Student: How does a small helical protein cover the oily side chains of a target surface while accommodating the charges beside them? Here the target is the HD Cas3-type domain of the CRISPR-associated nuclease/helicase Cas3 from Methanothermobacter thermautotrophicus.

The target sequence: NDQRNYLLKDHLKETVARIDDFHNFYQTNREKFSYKIGEKTFRALAMASIIHDLGKIDYNFQKKLMGDDSEAWEVLEEFLSPLKPLKRSPRHEILSIIWSTFLLGNDDLDAMMRTAILLHHYNEYFLNDKDLMEIIFTYRDAFEIYLNFIIEKKETLRIFIEDILNYIQNSLESDLVISAADEIRSNMDFEKPELLLEKIKEYDDDISEFAAFYEPEERSADILILSGILRRADYS

The 65-residue starting minibinder: MSWEEIKKKFDDKFKEAEEKDNYKEVFKELLDLVLELFKTNKEYGAKAQDLFFDNYFEVIEKEKQ

Predicted structure:
């Protein structure tokens, strides 16, 4: 891997490390908090931290970052070339939702984590008038190109994701982080992008894999907490 | 309510929580306020969320030292 790969995985590691710090603080200070955050939720936060910026694996983003004339760009450009037809890439948090559809599960907590990933650069939480289906189909052509890239390069991408997971868990030596990495390995399904591509092409509105806006009435505070913690961990 | 009034309320409540060495009630009250602000003024809700979690992580950083 090149210098570009190290920058992304270092950022993801730092974000996960801040979630781990918060987890340790919460565990030793539980009596100071009026709300409960379970171990399953902390694991999901760590998983979201690992995934939240994978949308930076994108031709336009990397070209802008590295410049046309760098040695590292020439190697990376060939790998990312299937994404070249994207005239204007969606924001990386939107592309990261695609990664979450085959790296996370599909339960209610996974949906909340997708929402947190989407919103880590937005200032709004209660998006009952922002339909995830509307977002998906606004970017339909881009998502088709991105999914085809993932399908075409899946063996290299599988190795890349595993390298990131190994780097993070070996760097941090945290039971929470190891558990989060293992859960991603357990959920990851590089055959799923073909199914998602078909659903997007057919305008199938039963796309539970993209359920990023999970809003049970009693859980509005949960989304605020999860997205706020992820956002703060990402920025500091 | 103006942003300056909201910020003062947050600052006062975090100071109160620090003096009591007990953030439990104050954090719930402030989180409820952030939720209410998102319903009435999404810009202020987003700013209040950032303010709440900036202070929250500052507490974590102090405990690490």

Tutor: Every structure and binding outcome here is computed, and none is measured. Each step makes swaps in the binder and is compared with the template, the best design so far.

Student: What does V34L/F38I/Q49K/D50Q do?

Tutor: Predicted binding stays just as poor. The swaps reshape two hydrophobic side chains in helix 2 and make helix 3 more positive. Neither design has a reliable placement on the target, so no contacts can be assigned.

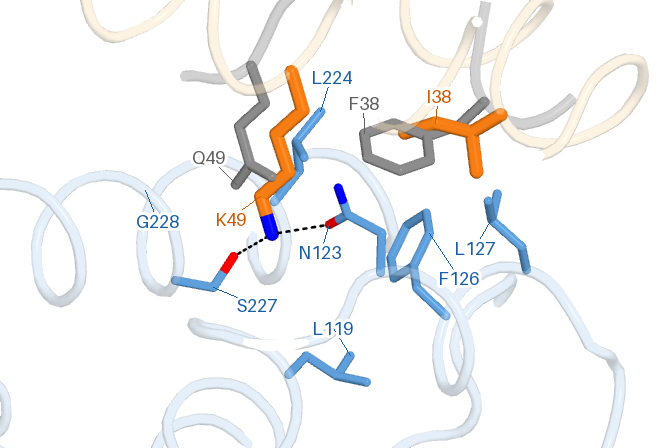
Q49K and F38I, with old side chains gray, new ones orange, and target residues including F126, L224 and S227 blue. The close-ups each come from a single predicted structure, whose polar contacts are dashed; some don't hold up in repeat predictions, and the text doesn't count them.

Student: And A46V?

Tutor: It comes out level with the start. A branched side chain replaces a methyl group in helix 3, and the binding mode remains uncertain.

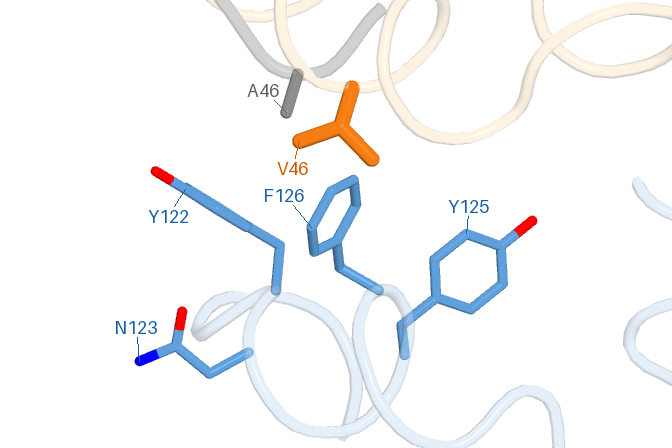
A46V with target Y122, N123, Y125 and F126.

Student: What about A46P/I60V?

Tutor: Predicted affinity is about the same. Proline restricts the backbone early in helix 3 and valine trims a side chain farther along, without yielding a dependable complex.

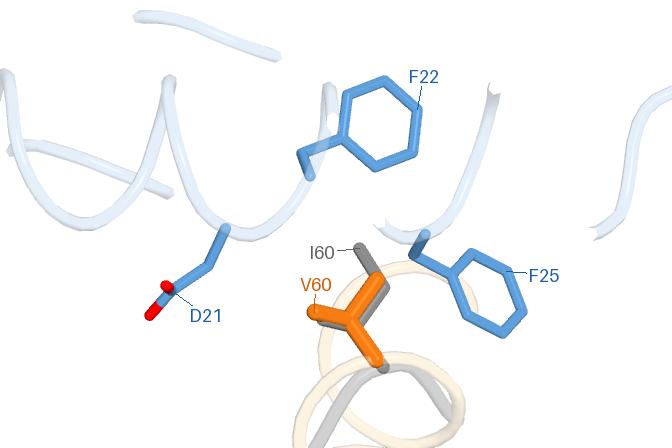
I60V with target D21, F22 and F25.

Student: How does F38M/K64I fare?

Tutor: It is predicted to bind equally poorly. Flexible methionine replaces a ring in helix 2, and the end of helix 3 loses a positive charge.

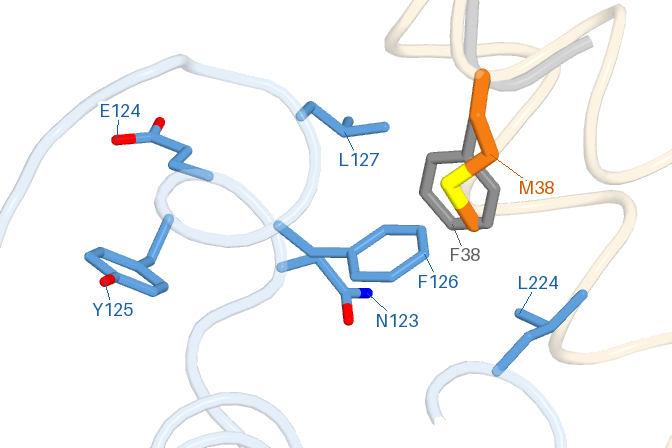
F38M with target N123, F126 and L224.

Student: What happens with D21W/L31V/L35V/I60F?

Tutor: No gain in affinity is expected. Aromatic rings enter a loop and helix 3 while two helix 2 leucines shrink, but the binder's placement stays unresolved.

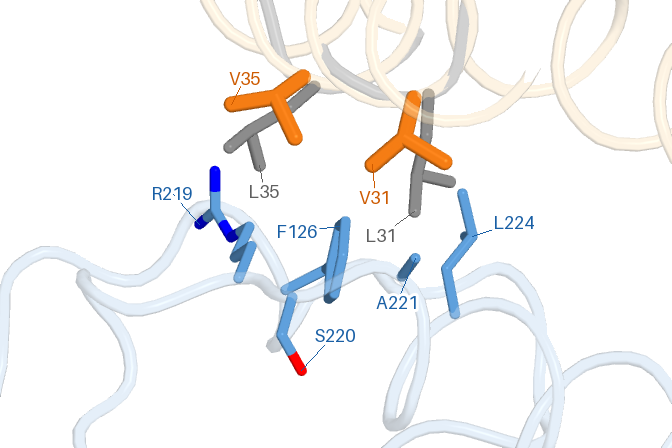
L31V and L35V with target R219, A221 and L224, the old binder overlaid on the new pose.

Student: And F53H?

Tutor: The prediction is as poor as before. This helix 3 position keeps a ring, though a smaller and more polar one.

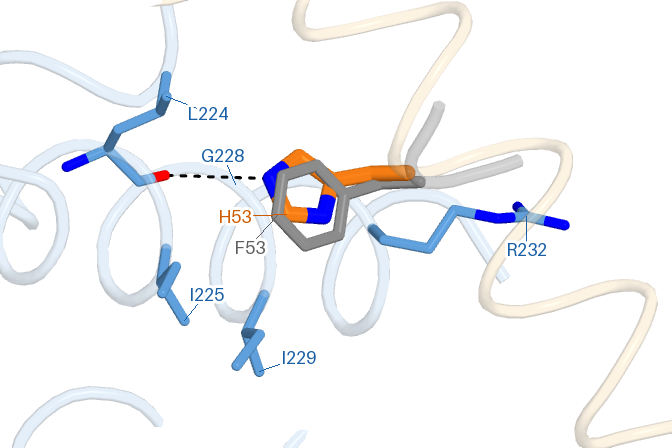
F53H with target I225, G228 and I229.

Student: What of F27V/V34Y/Q49T/F57E?

Tutor: It comes out neither ahead nor behind. Aromatic bulk moves along helix 2, while helix 3 gets a shorter polar group and trades a ring for an acid.

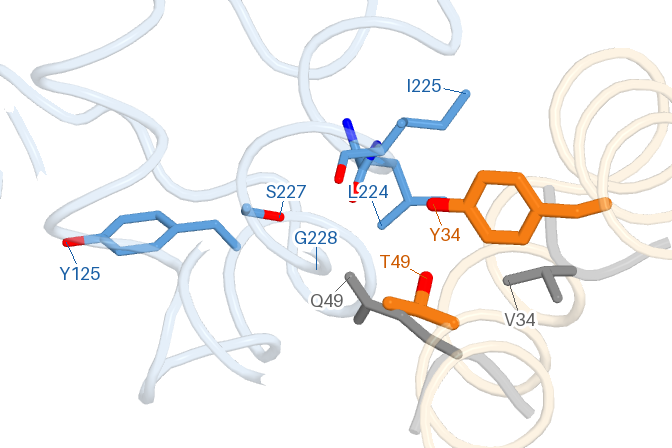
Q49T and V34Y with target Y125, L224 and S227.

Student: What does K24N do?

Tutor: Predicted affinity stays low. Replacing a positive charge in helix 2 with a neutral amide brings no clear interface.

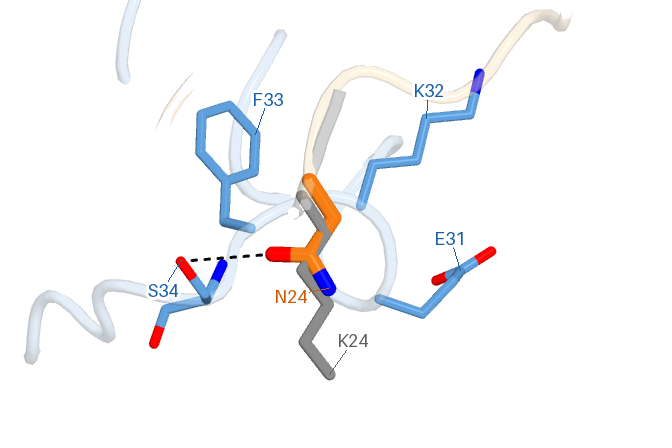
K24N with target E31, K32, F33 and S34.

Student: And F38Y/I60V?

Tutor: The pair is predicted to bind no better. Helix 2 gains a hydroxyl and helix 3 loses a carbon, with no trustworthy contacts to interpret.

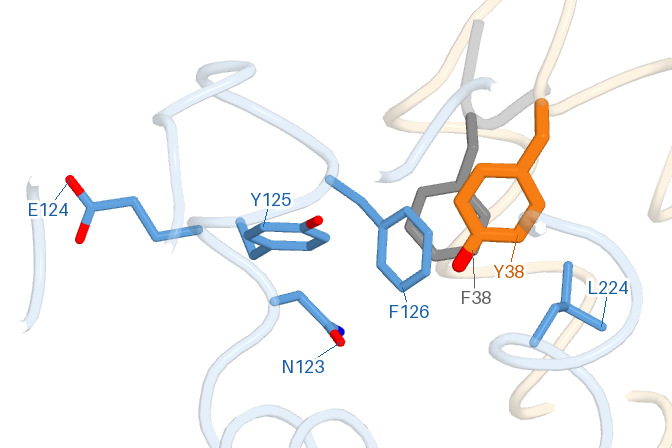
F38Y with target N123, F126 and L224.

Student: How about F53Q?

Tutor: Expected binding remains poor. An amide at this helix 3 position settles the complex no more than phenylalanine or histidine does.

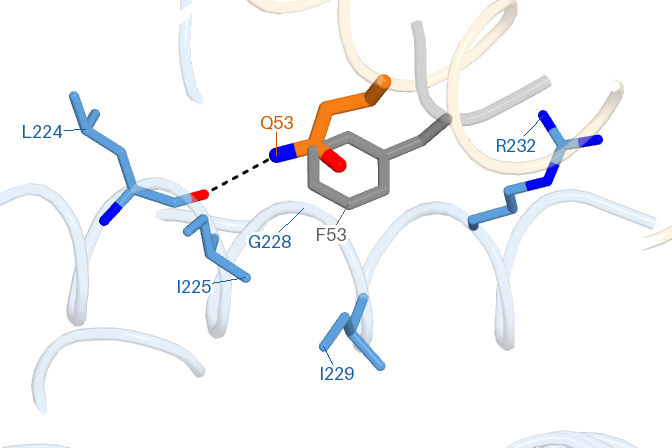
F53Q with target I225, I229 and R232.

Student: And F38L?

Tutor: It ties with the start in the prediction. Leucine keeps this helix 2 position oily while removing its ring.

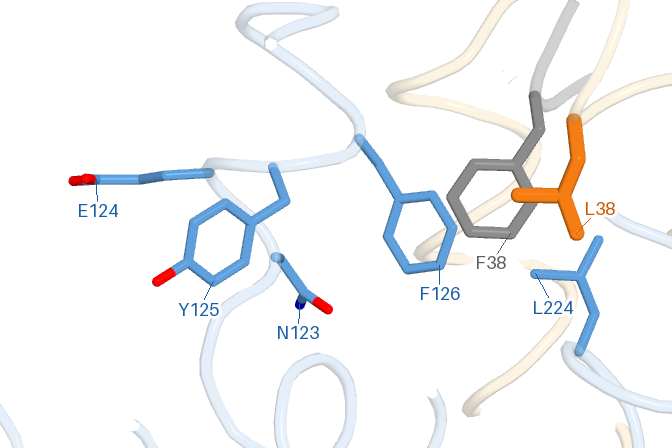
F38L with target Y125, F126 and L224.

Student: What comes of A46Q/F57D?

Tutor: Predicted affinity is no different. Helix 3 becomes more polar, gaining an amide and an acid, and still has no definite place on the target.

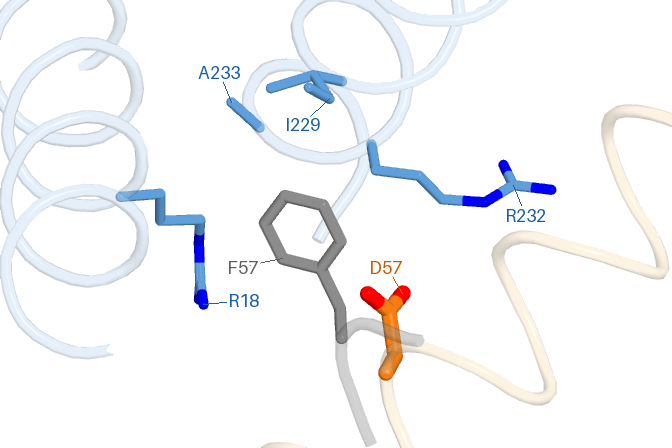
F57D with target R18, I229 and R232.

Student: And F53Y/V59F?

Tutor: It is predicted to bind just as weakly, despite an added hydroxyl and ring on helix 3. The start remains the template. Ties between such uncertain complexes say little about what each position prefers.

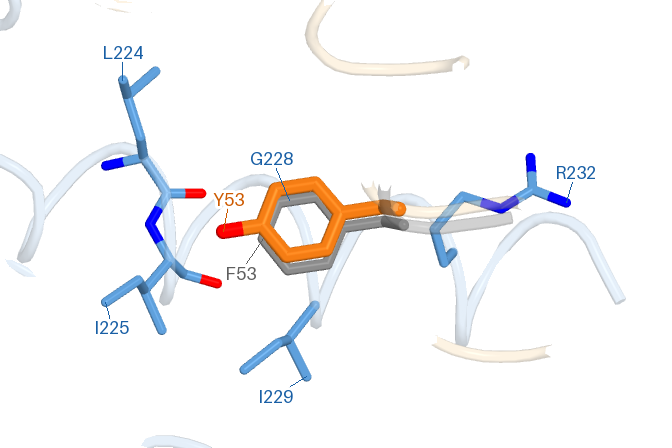
F53Y with target I225, G228 and R232.

Student: What does A46E/Y56L do?

Tutor: Predicted affinity increases greatly, and this becomes the template. Both swaps lie in helix 3, which now has a defined place on the target. Binder E46 hydrogen-bonds to and rests against target N123, while binder L56 meets target F22. Leucine may fit beside that ring more easily than the bulkier tyrosine, and glutamate offers a hydrogen bond that alanine's side chain cannot. Since they arrive together, neither gets sole credit.

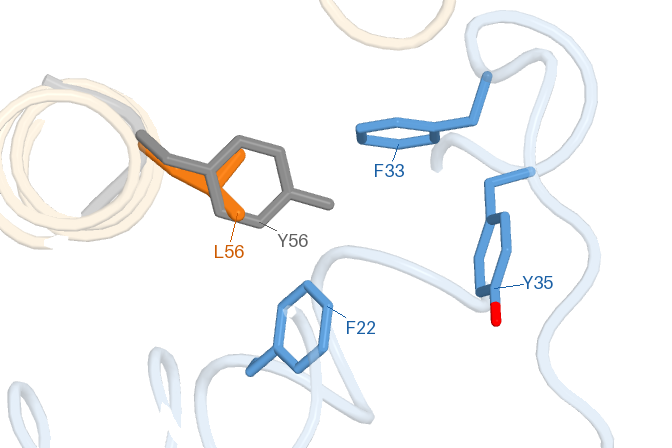
Y56L with target F22, F33 and Y35.

Student: How does F38K/Q49Y fare?

Tutor: It is predicted to bind worse, so the template stays. Binder F38 lies against target F126 and L224. Lysine keeps those neighbours, adds Y125 and hydrogen-bonds to N123. Binder Q49 hydrogen-bonds to target S227 and the L224 backbone, whereas tyrosine bonds to the L224 and G228 backbones and loses S227.

Elsewhere, binder L56 leaves target F22, binder L35 trades target A221 for R219, and binder K39 nears that same positive arginine. Disturbed packing and charge repulsion may outweigh the new bonds.

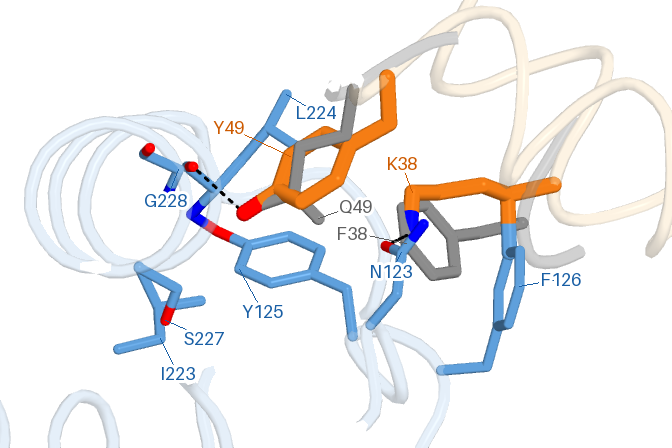
Q49Y and F38K with target N123, F126, L224 and S227.

Student: What about I60V alone?

Tutor: It comes out ahead in the prediction and is carried forward. Valine touches target D21, F22 and F25 as isoleucine does, and binder F38 gains contact with target N123. The smaller side chain may seat helix 3 more comfortably, though the contacts hardly explain the gain. The same swap brings no benefit in the earlier combinations, so it may need an established interface.

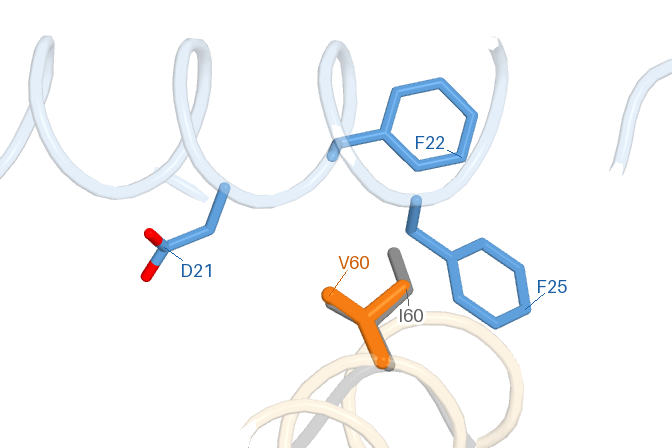
I60V with target D21, F22 and F25.

Student: And F38A/E63D?

Tutor: Predicted affinity is about unchanged, and neither swap is kept. Binder F38 contacts target N123, F126, L127 and L224, but alanine only grazes L224. Near the end of helix 3, the shorter D63 keeps target F25 and loses the hydrogen bond to N29. New bonds from binder K42 to the backbone of target E124 and Y125 may compensate.

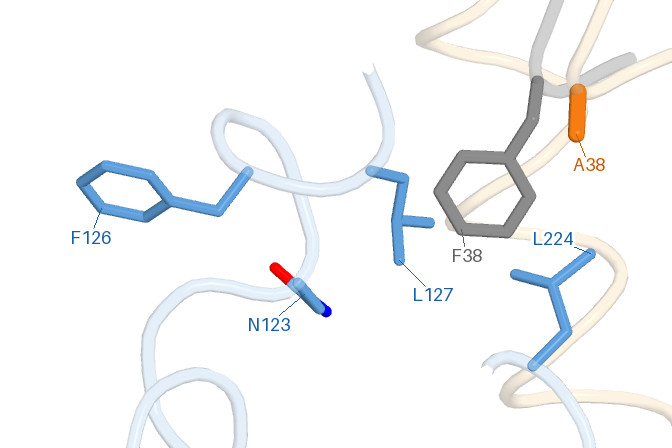
F38A with target N123, F126, L127 and L224.

Student: What happens with K9Y/F38Y/E46P/L56I?

Tutor: This step is expected to enhance affinity and gives the new template. Position 9, in helix 1, makes no lasting target contact before or after. Binder Y38 retains only target L224, P46 gives up the bond to target N123, and I56 stays against target F22.

Target K32 loses its salt bridge to binder D21 and its backbone bond to binder Y23, and instead lies against binder Y23 and F27. Proline may be tolerated because it sits early in its helix. With several contacts lost, the reason for the gain is unclear, and no swap is isolated.

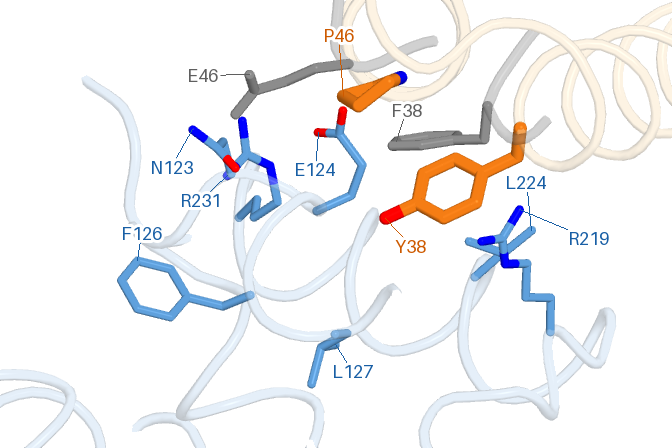
F38Y and E46P with target N123, F126 and L224.

Student: And V60F/E63D?

Tutor: Predicted affinity decreases, so the template holds. Binder F60 has the same target neighbours as valine, D21, F22 and F25, while D63 again loses the bond to target N29. Binder K24, L31 and F57 also lose contact with target F33, I225 and I229, respectively. The large ring may lever the binder out of position, consistent with valine outperforming isoleucine, but E63D could share the blame.

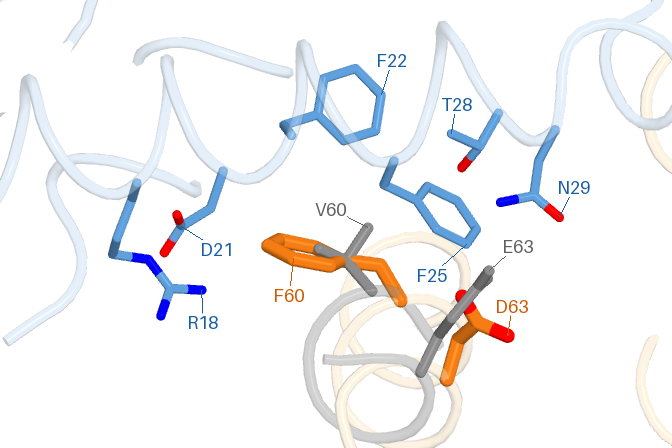
V60F and E63D with target D21, F22, F25 and N29.

Student: Which design is best overall?

Tutor: The one carrying K9Y/F38Y/A46P/Y56I/I60V relative to the start. It is predicted to bind far better than the start, with moderate confidence in its interface.

Its sequence: MSWEEIKKYFDDKFKEAEEKDNYKEVFKELLDLVLELYKTNKEYGPKAQDLFFDNIFEVVEKEKQ

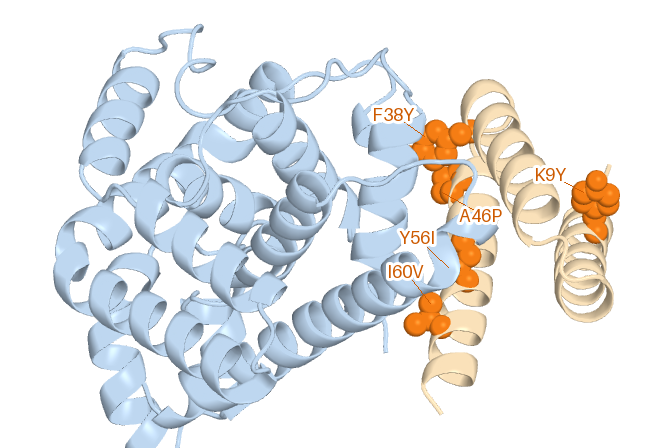
The final complex, with the target pale blue, the binder pale orange and side chains that differ from the start as orange spheres.

Student: What does this target want from a binder?

Tutor: The predictions favor a hydrophobic face built from two helices. On binder helix 3, F53 and F57 cover target I229 and its neighbours, while I56, V59 and V60 cover the F22 and F25 patch. On binder helix 2, L31, L35 and Y38 meet the patch of target A221, L224 and I225, and Y23, K24, F27 and K28 line target residues 32 to 34.

Polar partners surround that face. Binder Q49 hydrogen-bonds to target S227 and the L224 backbone, and binder E63 to target N29. Salt bridges join binder D50 to target R231, binder D54 and E61 to target R232, and binder K64 to target D21. These roles come from the modelled interface and are mostly not isolated by swaps.

The predictions favor leucine or isoleucine at 56 and a small aliphatic side chain at 60, while 38 and 46 seem more permissive. They argue against lysine at 38 paired with tyrosine at 49, and against a bulky ring at 60 paired with a shortened acid at 63.